User: The target is an O-methyltransferase from Paenibacillaceae, and the binder is a 65-residue minibinder.

Target: MKMDELPLARQVDLAFRQMHKELSMLSDGTVFLQIRNNRIGKFGIRHYDAANWTESGSVRTTGGLTESQRLAFRNMALEAIKRKTWSHGEIQFEFAVRKGLLTATVQYESNYNMAALDPSVVHV

Starting design: DEITIEFETKDQKFAIDLKERLEKIMNKLVKKSKSKIRYKVKMTLYVDEEGNQRFVIKLVIRRED

In silico complex, binder last:
Amino acid sequence: MKMDELPLARQVDLAFRQMHKELSMLSDGTVFLQIRNNRIGKFGIRHYDAANWTESGSVRTTGGLTESQRLAFRNMALEAIKRKTWSHGEIQFEFAVRKGLLTATVQYESNYNMAALDPSVVHV
Amino acid sequence: DEITIEFETKDQKFAIDLKERLEKIMNKLVKKSKSKIRYKVKMTLYVDEEGNQRFVIKLVIRRED
């Protein structure tokens, strides 16, 4: 079954399911979703401290997101994506968990493709 | 000069709608202003361990004169 045949909302859900283990272990980072023509092309998590990814084995002791926090984060990402008309772009979510409190912010980057330029904007 | 305005709500749809409305208003203001005005709208989500969430929308407006 092809991933790119799913609605964008389902693609976001699947991406967060794929990142579930890392989100439950990481105390901070940046989730990114690259979107092209209403599809996720590439996604992942950028870490602040690579040393935190040593295999200690215990998820609860790392201070990552709880299930409730992951669901809230996913819902924020889903709603943010639904509110934008996407041709090409990247959306980034910076997150941190401190003393059990999740904080998350959203940033948008527009990507422009030289091959897709409209002639009306080229001479500027 | 810098002006900061904050809004807080538990309602996700309201928070995102407010952010979008503020961006539209500020984009119009920047285009029509004779002064150089810059702005930033930031939405932050807070979620405690029980899953209680709140959103804070922060609008910062700066004049470059």
């Amino acid at each position: 079954m092809k991933m790119d045949e799913l609605p964008l909302a389902r693609q976001v859900d699947l991406a967060f399911r794929q990142m579930h283990k890392e989100l439950s272990m990481l105390s901070d980072g940046t989730v990114f979703l690259q979107i092209r023509n209403n599809r996720i092309g590439k996604f992942g998590i950028r870490h602040y401290d690579a040393a935190n990814w040593t295999e200690s084995g215990s998820v609860r002791t790392t201070g990552g997101l709880t299930e409730s926090q992951r669901l809230a984060f996913r819902n924020m990402a889903l709603e943010a994506i639904k509110r934008k008309t996407w041709s090409h772009g990247e959306i980034q979510f910076e997150f941190a968990v401190r003393k059990g409190l999740l904080t998350a912010t959203v940033q948008y980057e527009s990507n422009y493709n030289m091959a897709a330029l409209d002639p009306s904007v080229v001479h500027v | 000069d810098e002006i900061t305005i904050e809004f807080e709500t538990k309602d996700q749809k309201f928070a995102i709608d407010l952010k979008e409305r503020l961006e539209k208003i500020m984009n119009k203001l920047v285009k029509k202003s004779k002064s150089k005005i810059r702005y930033k709208v930031k939405m932050t989500l807070y979620v405690d361990e029980e899953g209680n969430q709140r959103f804070v929308i922060k609008l910062v407006i700066r004049r470059e004169d």

How does this design sit on the target?

Model: All structures and binding outcomes here are computed, not measured. Residues numbered up to 65 in this discussion are the binder's, and higher ones are the target's.

The binder's second strand pairs with a target strand, through backbone hydrogen bonds from Leu45 to Ala104 and from Val47 to Leu102. Their side chains reach a target helix carrying Gln69, Ala72 and Met76. Farther along, the binder's helix rests Gln12 and Ile16 against Glu79, while Asp17 and Glu20 form salt bridges with Arg83.

User: Would K13R/E23K/D48E make a stronger or weaker binder?

Model: Stronger, by prediction, and this becomes the running best. Asp48's backbone hydrogen bond to target Gln69 disappears, but neighboring Glu49 gains packing and a backbone hydrogen bond with Thr66. Arg13 only grazes Arg83, and position 23 has no lasting contact. A better-seated loop may explain the gain, though no mutation is tested alone.

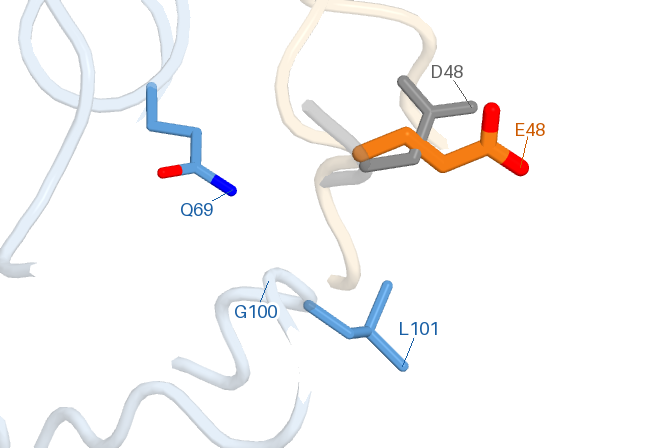
D48E beside target Gln69, Gly100 and Leu101, with the old side chain gray, the new one orange and target residues blue. Here and below, any dashes link polar atoms that lie close in one sampled model; the text follows the consensus of the predictions, so the two can differ.

User: Is R13I/L45P/E49L bad news for binding?

Model: Yes, predicted binding is far weaker, with no reliable placement of the binder. Leu45 lies against target Met76 and pairs with Ala104. Proline lacks a backbone amide hydrogen and fits strands poorly, making it the likeliest culprit.

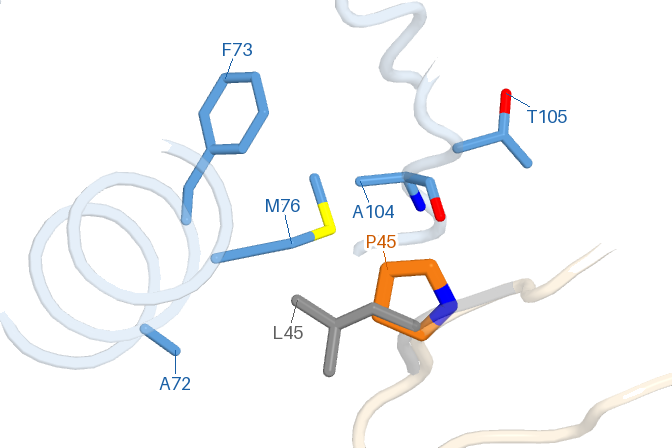
L45P laid onto the earlier pose, near target Ala72, Met76 and Ala104.

User: Is I16L/G51W/Q53E predicted to bind more strongly?

Model: No, it is predicted to bind much more weakly, and its pose is uncertain. In the running best, Ile16 meets target Glu79 and Arg83, while Gly51 and Gln53 skim Ser68 and Ala72. Tryptophan could crowd the space around glycine, but the contacts don't settle the cause.

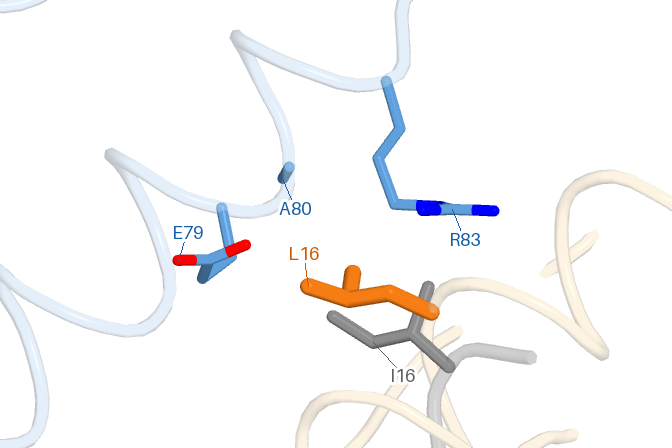
I16L with target Glu79, Ala80 and Arg83.

User: Would Q12M/I16D/V47E hurt how the binder sticks?

Model: Yes, it is predicted to hurt badly, leaving no trustworthy pose. Methionine cannot replace Gln12's hydrogen bond to the target's Asn75 backbone. Asp16 would bring negative charge toward Glu79, and Glu47 would put charge against nonpolar Ala72 and Leu102. Any of these could contribute.

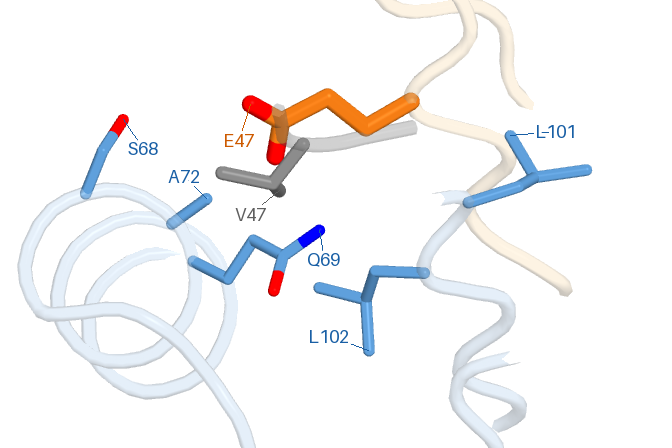
V47E with target Gln69, Ala72 and Leu102.

User: What is the expected outcome of I16F/Y39F/M43L?

Model: Binding is expected to improve, and this becomes the running best. Phe16 keeps isoleucine's contacts with target Glu79 and Arg83 and also reaches Met76 and Ala80. Nearby, Gln12 gains a hydrogen bond to the Met76 backbone, and Arg13 a backbone hydrogen bond to Arg83. Position 39 stays off the interface and 43 remains marginal, so the broad ring covering the target helix is the plausible, though unisolated, cause.

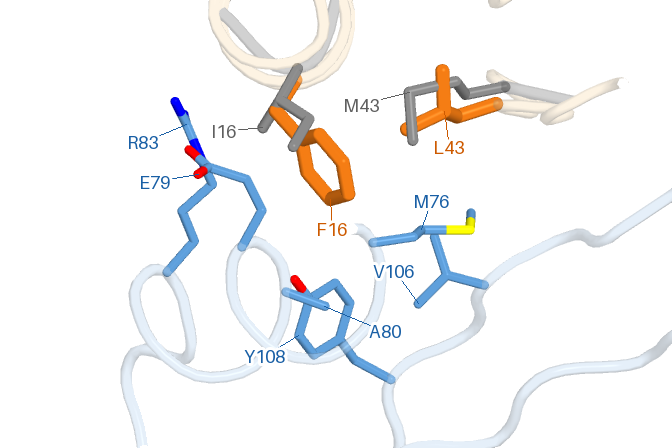
I16F/M43L with target Met76, Glu79, Ala80, Arg83 and Val106.

User: With R13Q/V47W/E49T, would you call the binder stronger or weaker?

Model: Far weaker, in the prediction. Trp47 keeps the backbone pairing with target Leu102 and reaches Ser68, but the binder shifts. Thr49 loses the loop's hold on Thr66 and Gly100, and Gln13 loses the bond to Arg83. Tryptophan may be too bulky for valine's place.

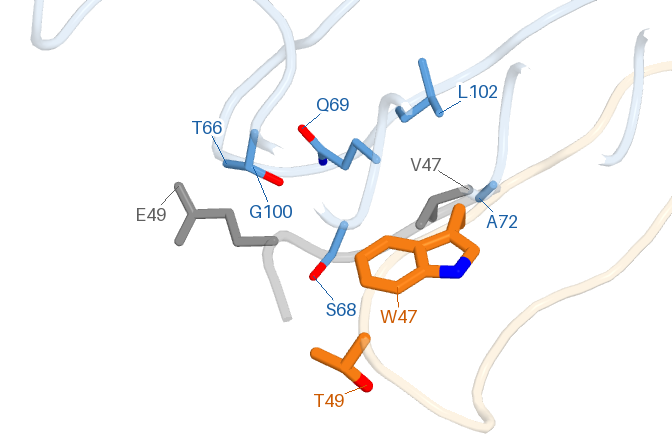
V47W/E49T with target Thr66, Ser68, Gln69, Ala72 and Leu102.

User: Does F16L/K19R/L45V spell trouble for binding?

Model: Yes, modelled binding falls sharply, and no dependable pose emerges. Phe16 and Leu45 both rest on target Met76, so shrinking both may uncover that hydrophobic patch. Lys19 only brushes Val106 and Tyr108, and its mutation's role is unclear.

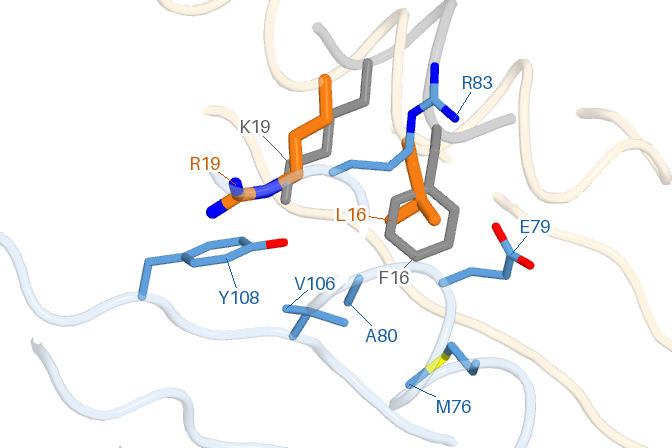
F16L/K19R with target Met76, Ala80, Val106 and Tyr108.

User: Is F16E/D17E/G51N predicted to bind more tightly?

Model: No, it is predicted to bind far less tightly. Glu16 loses the ring's packing on target Met76 and Ala80 and sets an acid beside Glu79. Both salt bridges to Arg83 disappear, while position 51 still just grazes Ser68. The damage probably comes from the helix mutations.

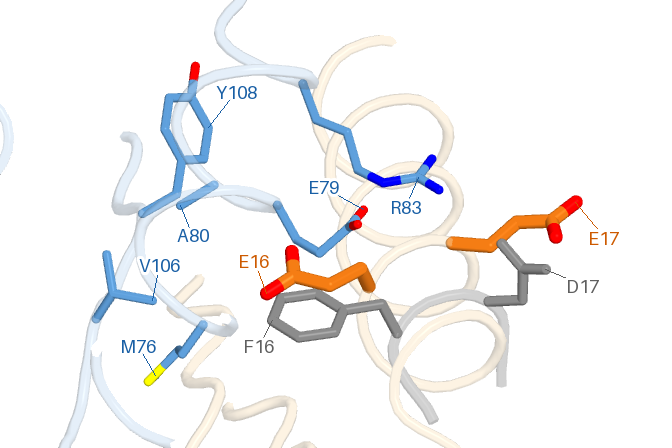
F16E/D17E with target Met76, Glu79, Ala80 and Arg83.

User: Would F16V/K42Y/E48P hurt the binder's grip?

Model: Yes, it is predicted to hurt. Val16 falls short of target Met76 and Ala80, and Tyr42 loses most of lysine's contact with Thr105. Pro48 gains packing on Leu101, but apparently not enough to compensate, as Glu20's salt bridge and Glu49's bond to Thr66 also go.

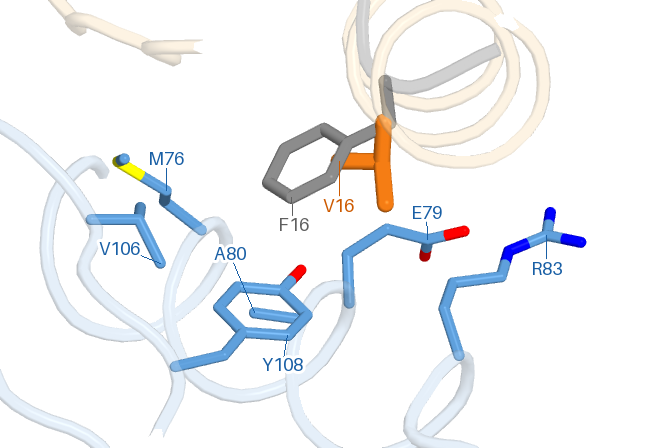
F16V with target Met76, Glu79, Ala80 and Arg83.

User: What should we expect from E48Q/E49G/E50D?

Model: Predicted binding is about unchanged, so the running best stays. Gln48 makes a backbone hydrogen bond to target Gln69, and Asp50 remains peripheral. Gly49 gives up glutamate's packing but keeps the backbone bond to Thr66, suggesting that the side chain there is dispensable.

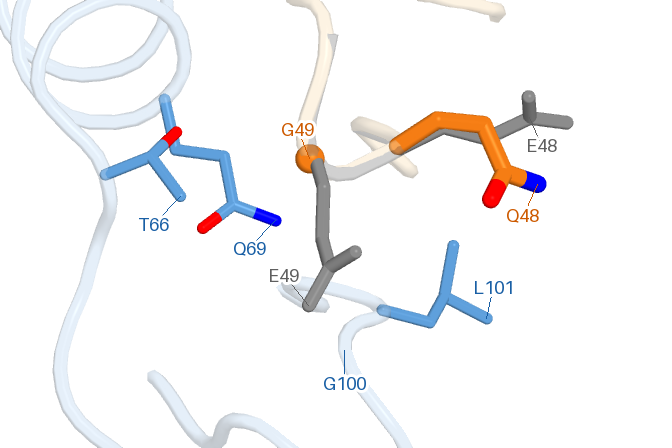
E48Q/E49G with target Thr66, Gln69, Gly100 and Leu101.

User: Would K42T/V47A/E48D leave the binder stronger or weaker?

Model: Neither, as the prediction is comparable, and the mutations are not kept. Ala47 loses packing on target Gln69 and Ala72 but preserves its backbone bonds, and Thr42 hardly reaches Thr105. New contacts may compensate: Leu45 meets Ala72, Leu43 pairs with Val106, and Asp48's backbone bonds to Gln69.

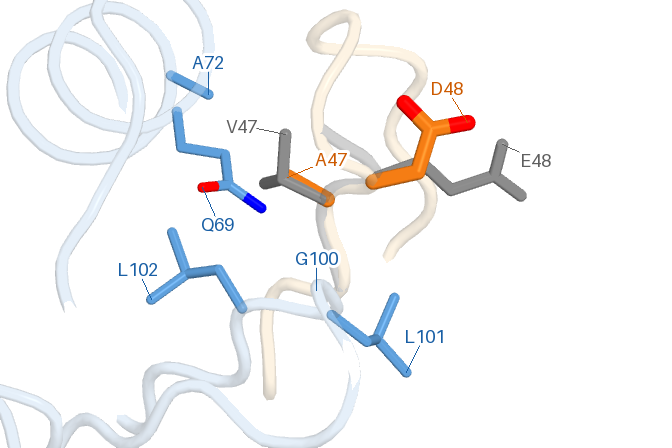
V47A/E48D with target Gln69, Ala72, Leu101 and Leu102.

User: Is R13M/F16L/E50M bad news for the interface?

Model: Yes, computed binding is much weaker. Leu16 retains target Glu79 and Arg83 but misses Met76 and Ala80. Arg83 loses its bond to position 13 and its salt bridge with Glu20, while Met50 stays marginal. Hydrophobicity alone seems not to replace the ring's reach.

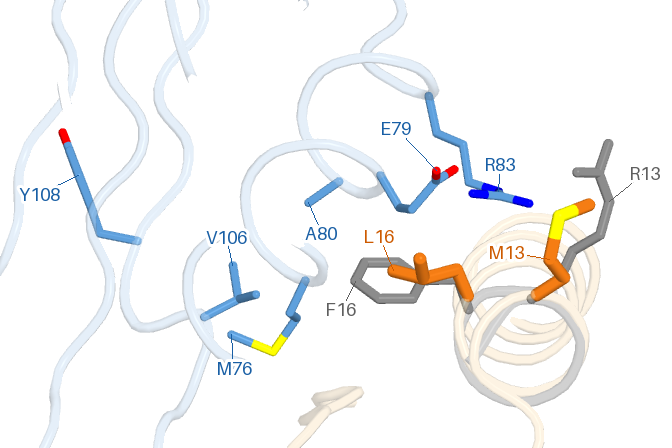
R13M/F16L with target Met76, Glu79, Ala80 and Arg83.

User: Is F7V/K32E/E49K predicted to bind more strongly?

Model: No, it is predicted to be comparable, and the running best stands. Positions 7 and 32 make no lasting target contact. Lys49 keeps glutamate's contacts with Thr66 and Gly100 despite the reversed charge, so charge seems unimportant there.

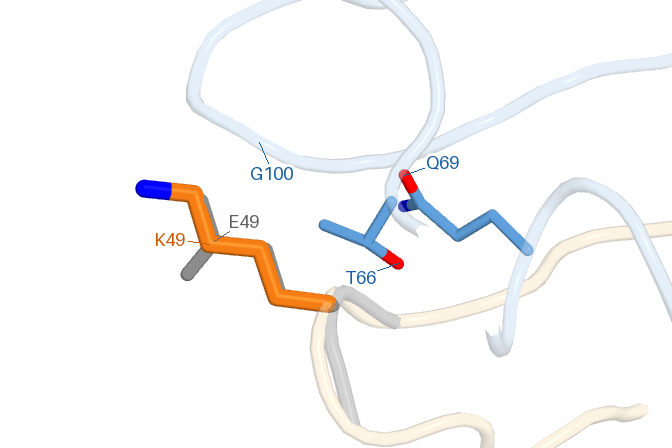
E49K with target Thr66, Gln69 and Gly100.

User: Would V47I/E49I/E50A harm binding?

Model: Yes, the predicted harm is large. Ile47 keeps its backbone bonds but loses target Ala72, Ile49 trades the bond to Thr66 for one to Gly100, and Ala50 leaves Ser68. Across the interface, Glu20 lets go of Arg83. With strand contacts also gained, the size of the drop is only partly explained.

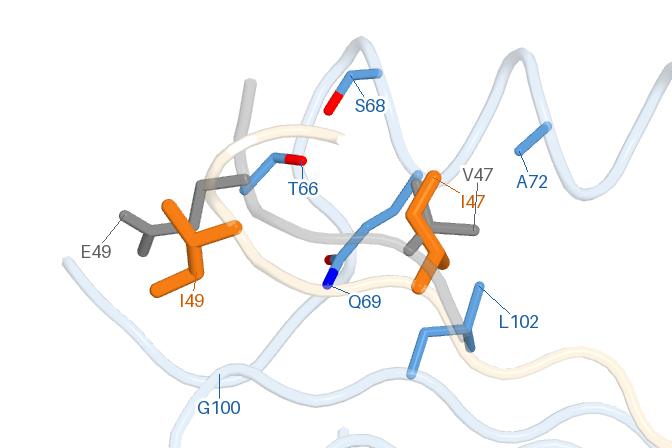
V47I/E49I with target Thr66, Ala72, Gly100 and Leu102.

User: What is the expected effect of R13E/F16V/D17E?

Model: Binding is expected to weaken. Val16 again misses target Met76 and Ala80, while Glu13 and Glu17 only skim Arg83, losing a hydrogen bond and a salt bridge. Keeping the negative charge at 17 apparently does not guarantee that pairing.

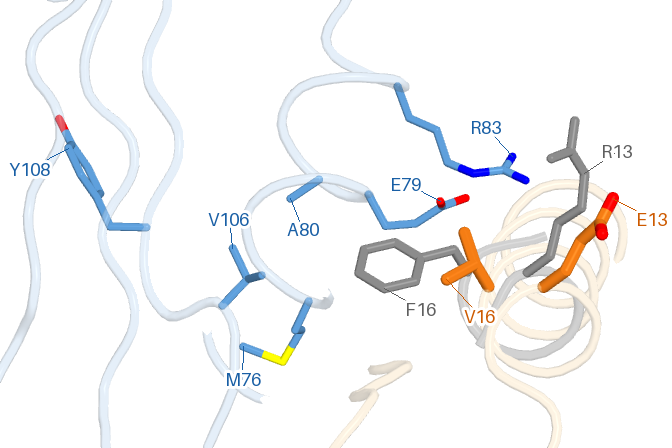
R13E/F16V with target Met76, Glu79, Ala80 and Arg83.

User: If T44D/V47T/E48R were made, would binding be stronger or weaker?

Model: Much weaker, by prediction. Asp44 exchanges packing on target Thr105 for a hydrogen bond, Thr47 loses Ala72, and Arg48 gains Leu101 and a bond to the Lys99 backbone. The contacts alone don't explain such a fall. One possibility is the cost of stripping water from the more polar side chains at 44 and 47.

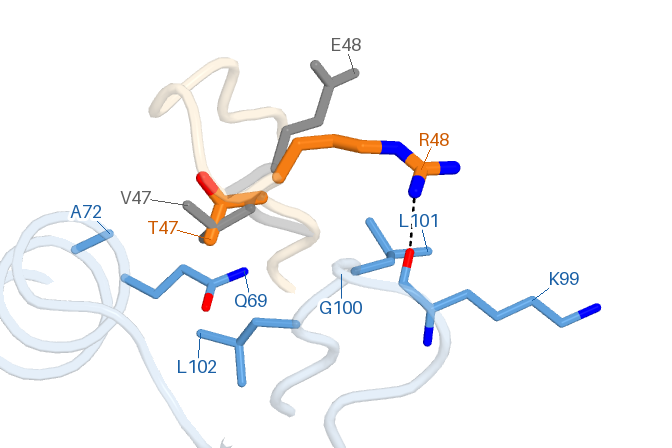
V47T/E48R with target Gln69, Ala72, Lys99, Leu101 and Leu102.

User: Which design is best overall?

Model: The one carrying K13R/I16F/E23K/Y39F/M43L/D48E. It is predicted to bind far better than the start, with a confidently modelled interface.

Final design: DEITIEFETKDQRFAFDLKERLKKIMNKLVKKSKSKIRFKVKLTLYVEEEGNQRFVIKLVIRRED

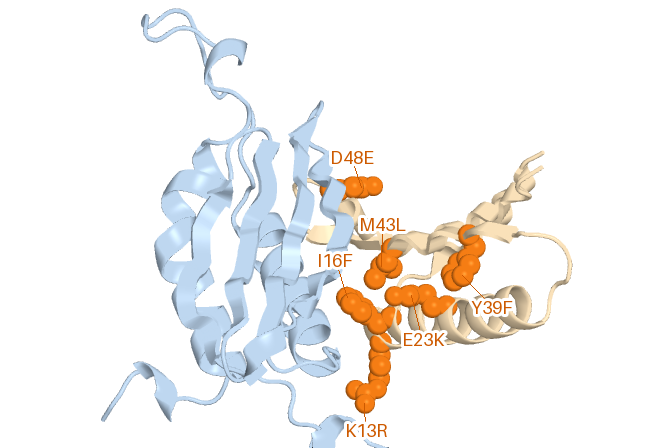
The final complex, with the target pale blue, the binder pale orange and side chains that differ from the start as orange spheres.

User: What does this target want from a binder?

Model: The predictions favor a paired strand and a helix working together. On the strand, Leu45 and Val47 supply backbone bonds and nonpolar packing, flanked by Thr44 and Tyr46. Position 47 appears to need a small nonpolar side chain: alanine is tolerated, whereas designs with tryptophan, isoleucine, threonine or glutamate fare far worse.

On the helix, they favor Phe16 spanning target Met76 to Arg83, Gln12 bonding to the target backbone, and Asp17 and Glu20 pairing with Arg83. Loop position 49 is more permissive, accepting glycine or lysine in designs that keep its backbone bond to Thr66.

They argue against smaller or acidic residues at 16, proline or valine at 45, and losing the Arg83 salt bridges. Because every design changes several residues together, these single-position preferences remain inferences.